# An antibody Fv against acyl-CoA-binding protein

The target is acyl-CoA-binding protein: MSDQSAFERARAESQSLPSKPDNMTLLKLYSLYKQGSEGDVTAERPGGFDFVGAAKYDAWAALKGKPQAEAQGEYVALVEQLKGG

The starting Fv, with heavy (HC) and light (LC) chains each numbered sequentially: VH: DVQLQESGPSLVKPSQTLSLTCSVTGDPVLSGDVSWIRKFPGNRLEYMGFVDKDGKKLYNPSLKSRISITRDTSKNQYYLDLNSVTTEDTATYYCANYAEDYWGQGTLVTVSA VL: DIVLTQSPATLSVTPGNSVSLSCRASQSNSLLYHWYQQKSHESPRLLIKYAFMLESGIPSRFSGSGSGTDFTLSINSVETEDFGMYFCQQLHASHMTFGGGTKLEIK

Backbone model:
């Protein structure tokens, strides 16, 4: 089974976790998913009034240079942790 | 490297307008907001407001009736005007860019008769 | 408005020991928290964005955690260069505020 299959399965499972993660964990899930699926961010940072959009951008941008396979592995690990908890 | 530097008067009389300039030097592009923050005697920080990359502004509600933040992108300068100052406005004033964590050295402004 | 209460006001520590600094918000509406360090005669320095994201160039002994209204900055094995003031900041759509600060000083 390839790492891509595990990544896709983790994405599906993240939508049915036993309890809702806090916003900090949701931001981490978002950033790892984007880095794992698309690589480094290429879009512009949103303007200062879009605080949530800026946070999402900053979290993804912080992962610049992280290989997609590594981000996928970290995403899978985080989802598995949240499933147990 | 990017540097921000505050400039303006160090002494202002009560009821006057405090006007400061933030000059940006080095690499010319800031990718985020430029904010004004002040530090009072006693080490309390107050966020005053910002202007974003598109020129939109957000002010601290406690200052909204007295504050104006503007910019001149052709000069790479950002301006703070604070109207009707009192001695309680005595503070060290900073300009900053949060996205890239650049801060000026700060400039002490004393409001005194 | 959201009031940020930092505790303790002063924390005395021997280098090598670990510490935790607390920031408590009066409301749980915002999760957008930053941590700053300010040493004597220096401008503030961003350490952590969004409660947990360590800024580039900041030593890994710094970490952030928390949720809801309670947020923590942890320093594992304090070094002499770490002494100074620490501030938390929250972001809200209409208002941004700083906590009152914690002074970290040598025991």
């Amino acid at each position: 089974m390839s790492d891509q299959s595990a990544f896709e399965r983790a994405r599906a499972e993240s939508q049915s976790l036993p309890s809702k993660p806090d916003n900090m964990t949701l931001l981490k899930l978002y950033s790892l998913y984007k880095q794992g699926s698309e690589g480094d961010v290429t879009a512009e940072r949103p303007g200062g009034f879009d605080f949530v959009g800026a946070a999402k951008y900053d979290a993804w941008a912080a992962l610049k240079g992280k290989p997609q396979a590594e981000a996928q592995g970290e995403y899978v690990a985080l989802v598995e942790q949240l499933k147990g908890g | 490297d990017v540097q921000l530097q505050e400039s303006g008067p160090s002494l202002v009389k009560p009821s006057q307008t405090l006007s400061l300039t933030c000059s940006v030097t080095g690499d010319p592009v800031l990718s985020g907001d430029v904010s004004w923050i002040r530090k009072f005697p006693g080490n309390r920080l107050e966020y005053m407001g910002f202007v974003d990359k598109d020129g939109k502004k957000l002010y601290n509600p406690s200052l909204k009736s007295r504050i104006s933040i503007t910019r001149d992108t052709s000069k790479n300068q950002y301006y703070l005007d604070l109207n009707s100052v009192t001695t309680e406005d005595t503070a060290t004033y900073y300009c900053a860019n949060y996205a890239e964590d650049y801060w000026g050295q700060g400039t002490l402004v004393t409001v005194s008769a | 408005d959201i009031v940020l209460t930092q505790s303790p006001a002063t924390l005395s520590v021997t280098p090598g020991n670990s510490v935790s600094l607390s920031c408590r918000a009066s409301q749980s509406n915002s999760l957008l928290y930053h941590w700053y360090q300010q040493k004597s005669h220096e401008s503030p320095r961003l350490l952590i964005k969004y409660a947990f994201m360590l800024e580039s160039g900041i030593p890994s002994r710094f970490s952030g955690s928390g949720s809801g209204t309670d947020f923590t900055l942890s320093i594992n094995s304090v070094e002499t260069e770490d002494f100074g003031m620490y501030f938390c900041q929250q972001l809200h759509a209409s208002h941004m505020t700083f906590g009152g600060g914690t002074k970290l000083e040598i025991k």

All structures and binding effects described here are computed, not measured.

## 1. LC L31I

Here LC L31I is examined, and predicted binding is essentially unaffected. In CDR-L1, leucine only grazes target N23, while isoleucine rests against it. The closer contact brings no evident gain, so the starting design remains the running best.

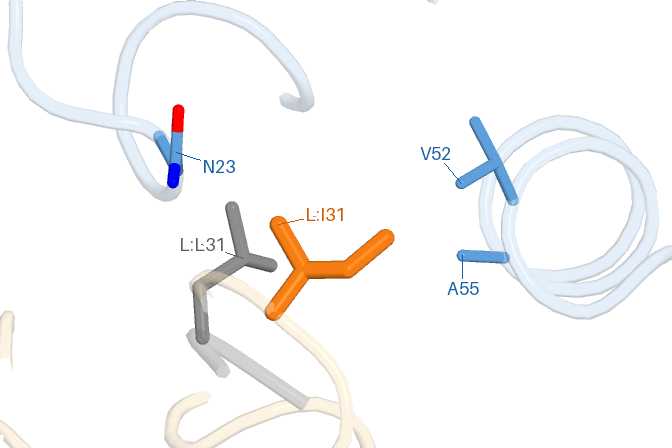
LC L31I near target N23, V52 and A55, with the old side chain gray, the new one orange and target residues blue. These views use one predicted model apiece and draw its polar contacts as dashes; a bond that most other predictions lack is treated as absent in the text.

## 2. LC M53L

After LC M53L, the binder is predicted to hold the target about as tightly as the running best does. Both CDR-L2 side chains cover target A59 and A62, suggesting that either nonpolar shape suits this helical patch. Methionine stays.

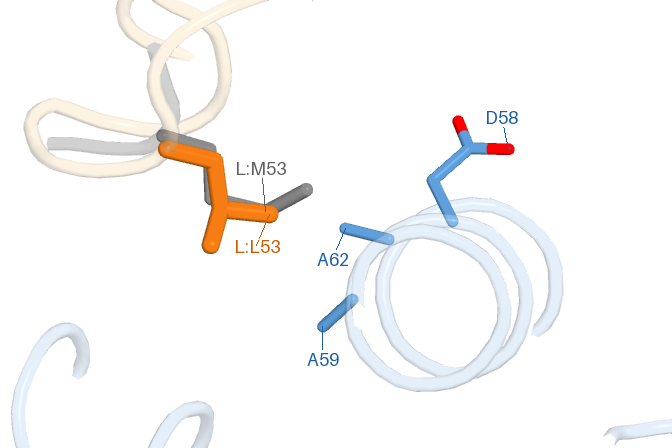
LC M53L beside target D58, A59 and A62.

## 3. HC L58A and LC L31I

With HC L58A and LC L31I, the target is expected to be bound as well as by the running best. The shortened CDR-H2 residue keeps target F49 but loses F51, and LC I31 makes no lasting contact. A new contact between LC S94 and target F49 may offset losses at target L27 and K28. Neither substitution is kept.

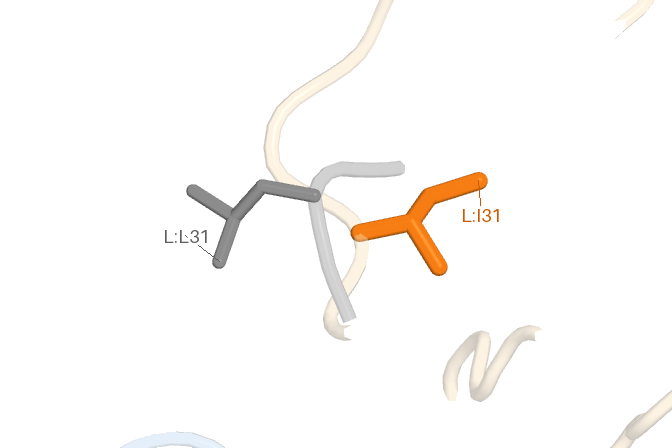
LC L31I, with the old binder laid onto the new pose and no target residue close enough to draw.

## 4. LC F52I

Of the running best and the LC F52I variant, the better predicted binder is the running best. Phenylalanine in CDR-L2 spans target M24 and K28, whereas isoleucine reaches only M24. A flat ring probably covers the lysine's hydrocarbon stem better than a short, branched chain.

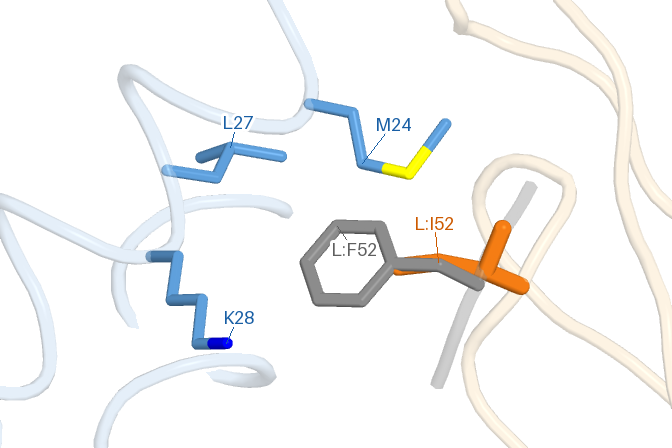
LC F52I beside target M24, L27 and K28.

## 5. HC D33Y and HC K56V

For the variant with HC D33Y and HC K56V, the modelled interface binds worse. In CDR-H1, tyrosine lies against target G47, where aspartate merely brushed G48. Valine in CDR-H2 preserves the lysine's contact with target F49. These contacts do not explain the decline, and both substitutions are dropped.

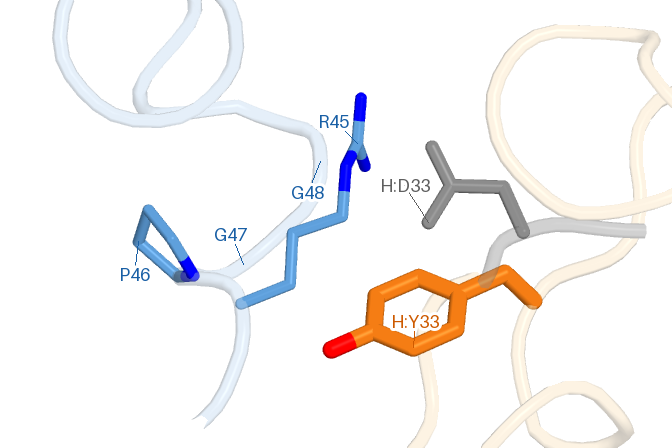
HC D33Y beside target R45, P46, G47 and G48.

## 6. LC Y50E

Computationally, the binder carrying LC Y50E compares very unfavorably with the running best. This CDR-L2 tyrosine lies against target L27, A55 and D58 and hydrogen-bonds to D58. With glutamate, no reliable binding arrangement emerges. Losing both the ring and its hydrogen-bond donor is the likely cause, perhaps compounded by repulsion from target D58.

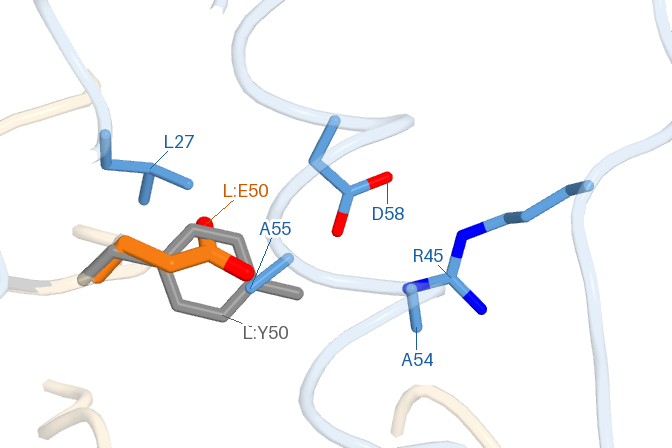
LC Y50E among target L27, R45, A55 and D58.

## 7. HC L58W

Here HC L58W is examined, and computed binding is about the same. Tryptophan retains target F49 but loses the leucine's contact with F51, while HC K56 slips off target F49. Extra bulk appears to rearrange contacts without improving them, and leucine stays.

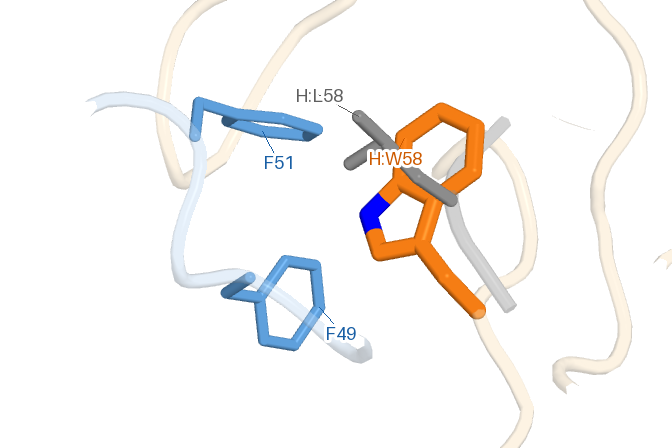
HC L58W beside target F49 and F51.

## 8. LC A93S

After LC A93S, the predicted grip on the target is about as tight as that of the running best. Alanine in CDR-L3 has no persistent contact, and serine only skims target F51. Its hydroxyl finds no hydrogen-bond partner on the target, and it is not adopted.

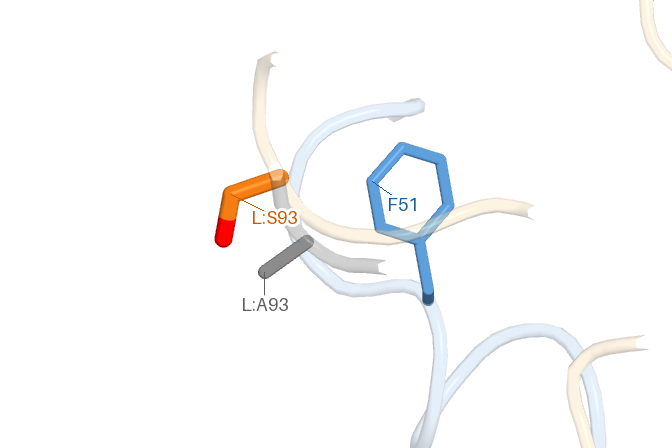
LC A93S near target F51.

## 9. LC M53L and LC M96F

Following LC M53L and LC M96F, the target should be bound as well as by the running best, according to the prediction. Leucine again covers target A59 and A62. Phenylalanine in CDR-L3 settles against target F51, which methionine scarcely reached. The added aromatic contact yields no net advantage, and neither is retained.

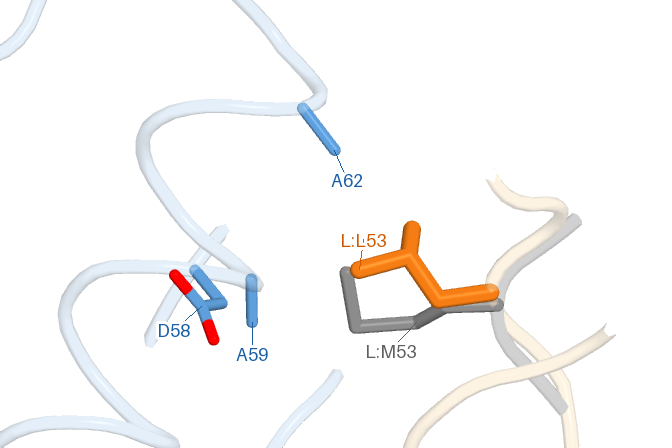
LC M53L beside target D58, A59 and A62.

## 10. HC K57T and LC F52Y

Between the running best and the variant with HC K57T and LC F52Y, the prediction favors neither. Threonine in CDR-H2, like lysine, only grazes target F49. Tyrosine preserves the ring's contacts with target M24 and K28, consistent with the unchanged outcome. The pair is set aside.

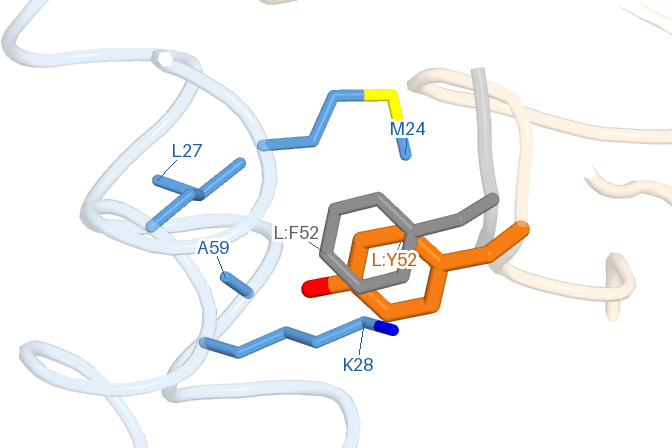
LC F52Y beside target M24, L27, K28 and A59.

## 11. LC Y50K

For the LC Y50K candidate, predicted binding is far worse. The tyrosine's fit against target L27, A55 and D58 gives way to an uncertain pose. Lysine could in principle pair with target D58, yet it fares as glutamate did. The missing aromatic side chain therefore seems more important than the sign of the charge.

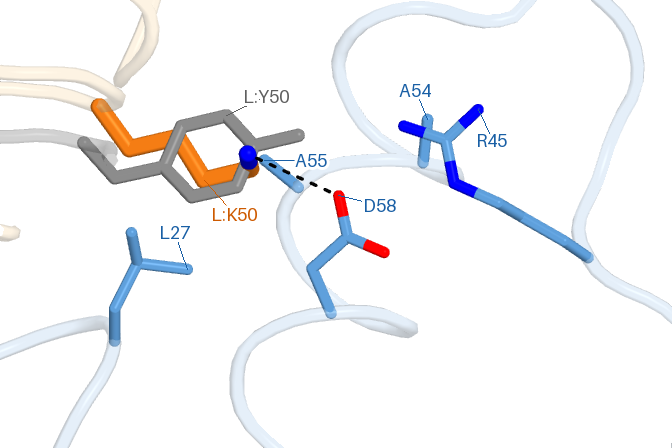
LC Y50K among target L27, R45, A55 and D58.

## 12. LC N29D and LC L32F

Computationally, the binder carrying LC N29D and LC L32F compares favorably with the running best. Neither original CDR-L1 residue contacts the target consistently, nor does the new aspartate. Phenylalanine, however, reaches target L27 and A55. Covering this nonpolar surface plausibly helps, although the two effects cannot be separated. Both are carried forward in the new running best.

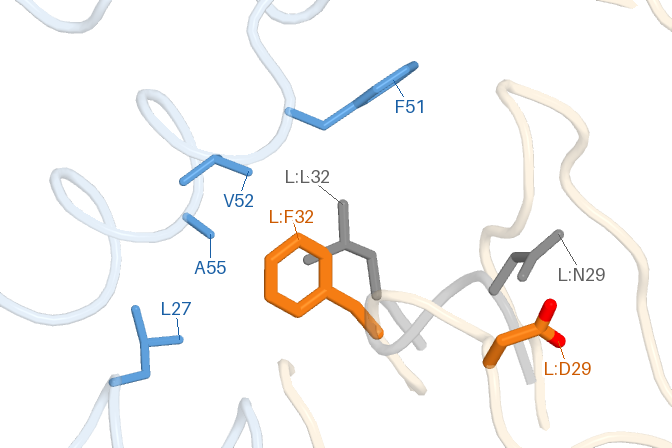
LC L32F and LC N29D, with target L27, F51, V52 and A55.

## 13. LC F52Y

Here LC F52Y is examined alone, and predicted binding is enhanced. Both rings now cover target M24, L27 and K28, while LC A51 and LC F71 lose contact with target M24. The contacts offer no clear reason for the gain. Candidate 10 may have differed because of its older background or the accompanying HC K57T. Tyrosine joins the running best.

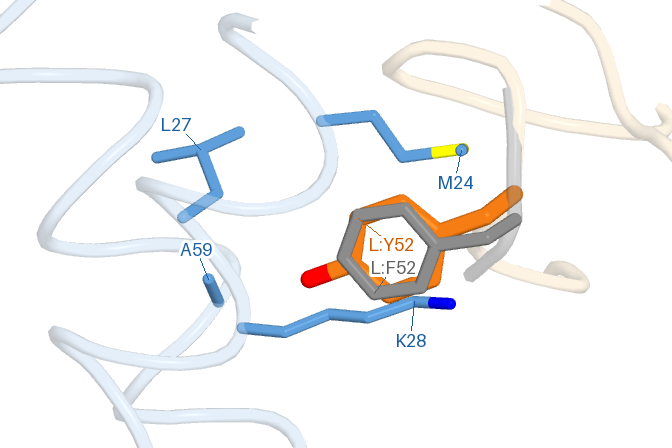
LC F52Y beside target M24, L27, K28 and A59.

## 14. HC Y98L and LC S94P

After HC Y98L and LC S94P, the binder is expected to hold the target more loosely than the running best does. CDR-H3 loses a faint contact with target F51, and CDR-L3 position 94 has no stable contact either way. Elsewhere, HC D33 loses its salt bridge to target R45, and HC D52 its hydrogen bond to the target F49 backbone. The harm may thus be indirect, and both are discarded.

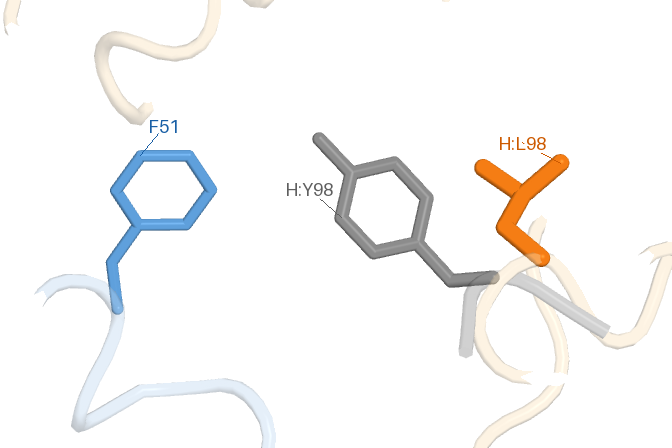
HC Y98L near target F51.

## 15. HC K57V and LC Y52W

Following HC K57V and LC Y52W, the target is predicted to be bound worse than by the running best. Valine, like lysine, only brushes target F49. Tryptophan keeps target M24 and K28 and hydrogen-bonds to the M24 backbone, but gives up L27. The same heavy-chain salt bridge and hydrogen bond disappear again. The larger ring may shift the binder, though valine could also contribute. Neither is kept.

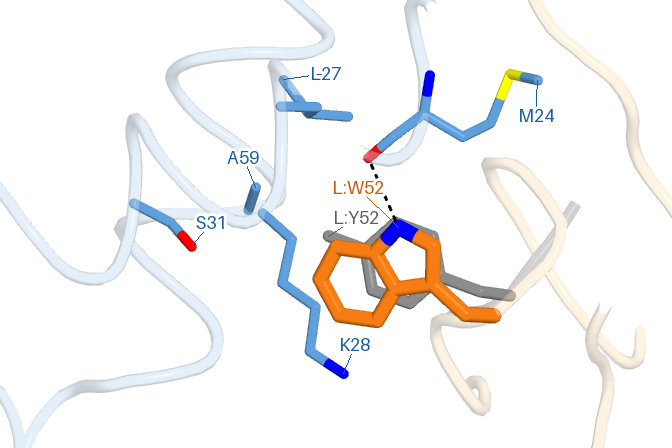
LC Y52W beside target M24, L27, K28 and S31.

## 16. HC L58D and LC Y50R

Of the running best and the variant with HC L58D and LC Y50R, the better predicted binder is the running best, by a wide margin. Aspartate keeps target F49 but loses F51. Arginine abandons the tyrosine's partners, including its hydrogen bond to target D58, and lies against A59 instead. Earlier candidates make the tyrosine's loss the likelier cause, though a charge beside target F49 may add to it.

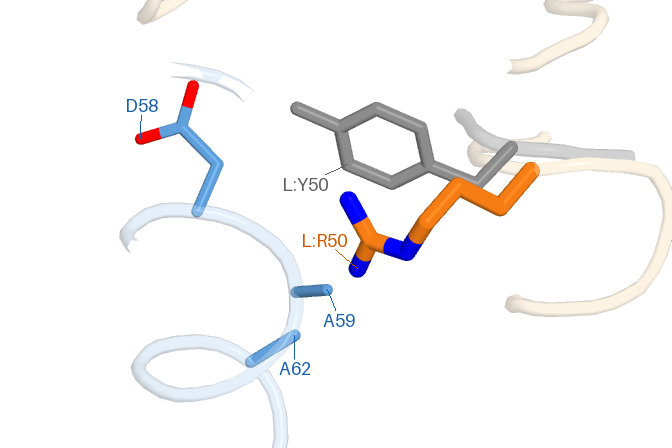
LC Y50R near target D58, A59 and A62, with the old binder laid onto the new pose.

## 17. LC A93G

For the LC A93G variant, the computed interface binds worse. Alanine and glycine both sit at the fringe of target F51, so contacts do not account for the difference. Since serine was tolerated earlier, glycine may leave CDR-L3 too flexible. Alanine stays.

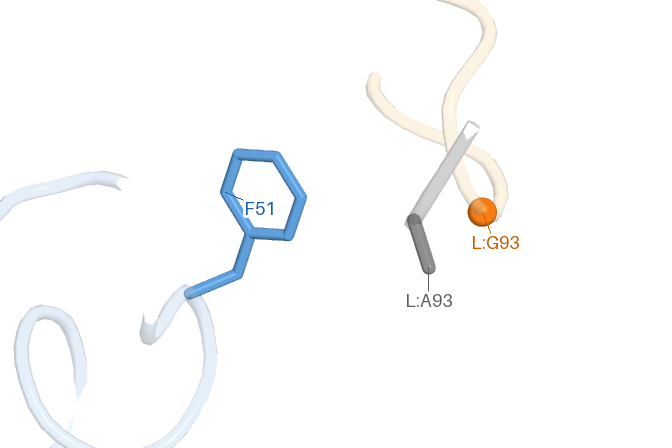
LC A93G near target F51.

## 18. HC F50M and HC K53H

Computationally, the binder carrying HC F50M and HC K53H compares unfavorably with the running best. In CDR-H2, methionine keeps target F49 and F51 but loses G48. Histidine, shorter and mostly neutral, forfeits the lysine's salt bridge to target E44, its hydrogen bond to the R45 backbone, and its contacts with P46 and G47. HC D33 and HC D52 also lose contacts with this target loop. A weaker hold on the loop probably explains the result, without singling out either substitution.

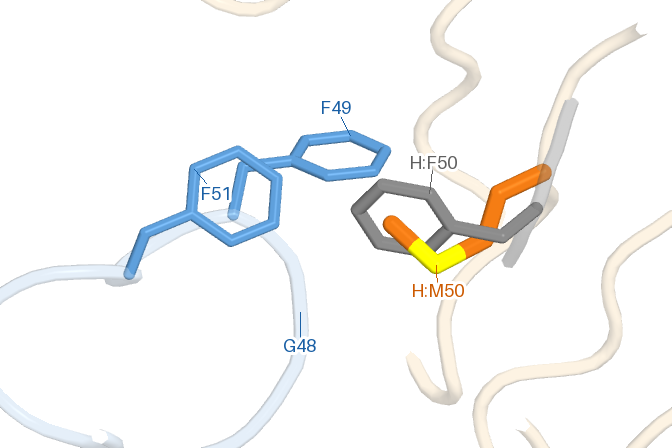
HC F50M beside target G48, F49 and F51.

## What the target asks of a binder

The best design overall is candidate 13, which carries LC N29D, L32F and F52Y and is predicted to bind far better than the starting design.

Its sequence: VH: DVQLQESGPSLVKPSQTLSLTCSVTGDPVLSGDVSWIRKFPGNRLEYMGFVDKDGKKLYNPSLKSRISITRDTSKNQYYLDLNSVTTEDTATYYCANYAEDYWGQGTLVTVSA VL: DIVLTQSPATLSVTPGNSVSLSCRASQSDSLFYHWYQQKSHESPRLLIKYAYMLESGIPSRFSGSGSGTDFTLSINSVETEDFGMYFCQQLHASHMTFGGGTKLEIK

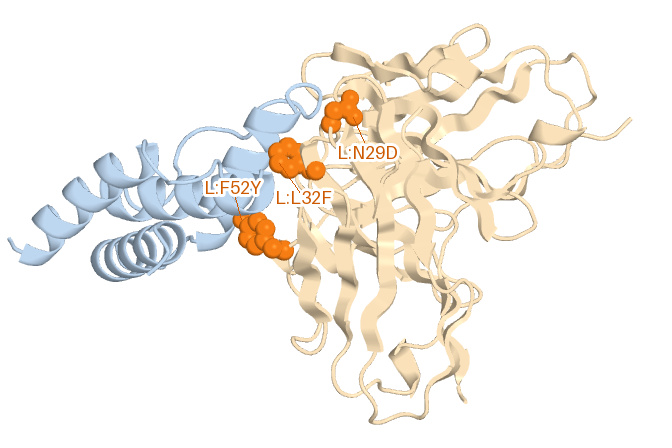
The final complex, with the target pale blue, the binder pale orange and side chains that differ from the start as orange spheres.

On the target's helices, the predictions favor aromatic side chains. LC Y50 has the strongest support, covering target L27 and A55 while hydrogen-bonding to D58. LC F32, introduced together with D29, covers target L27, V52 and A55, and LC Y52 spans target M24, L27 and K28. Nearby, LC K49 pairs with target D58, and LC 53 accepts methionine or leucine against target A59.

Along the target's E44–F49 loop, the predictions favor keeping complementary charges and backbone hydrogen bonds: HC K53 with target E44, HC D33 with target R45, and HC D52 with the target G48 and F49 backbone. HC F50, HC L58, LC L91 and LC M96 provide nonpolar surface around target F51, where extra bulk brings no predicted gain.

Above all, the predictions argue against charged replacements for LC Y50. They also disfavor isoleucine and possibly tryptophan at LC 52, glycine at LC 93, and changes that loosen the heavy chain's hold on the target loop.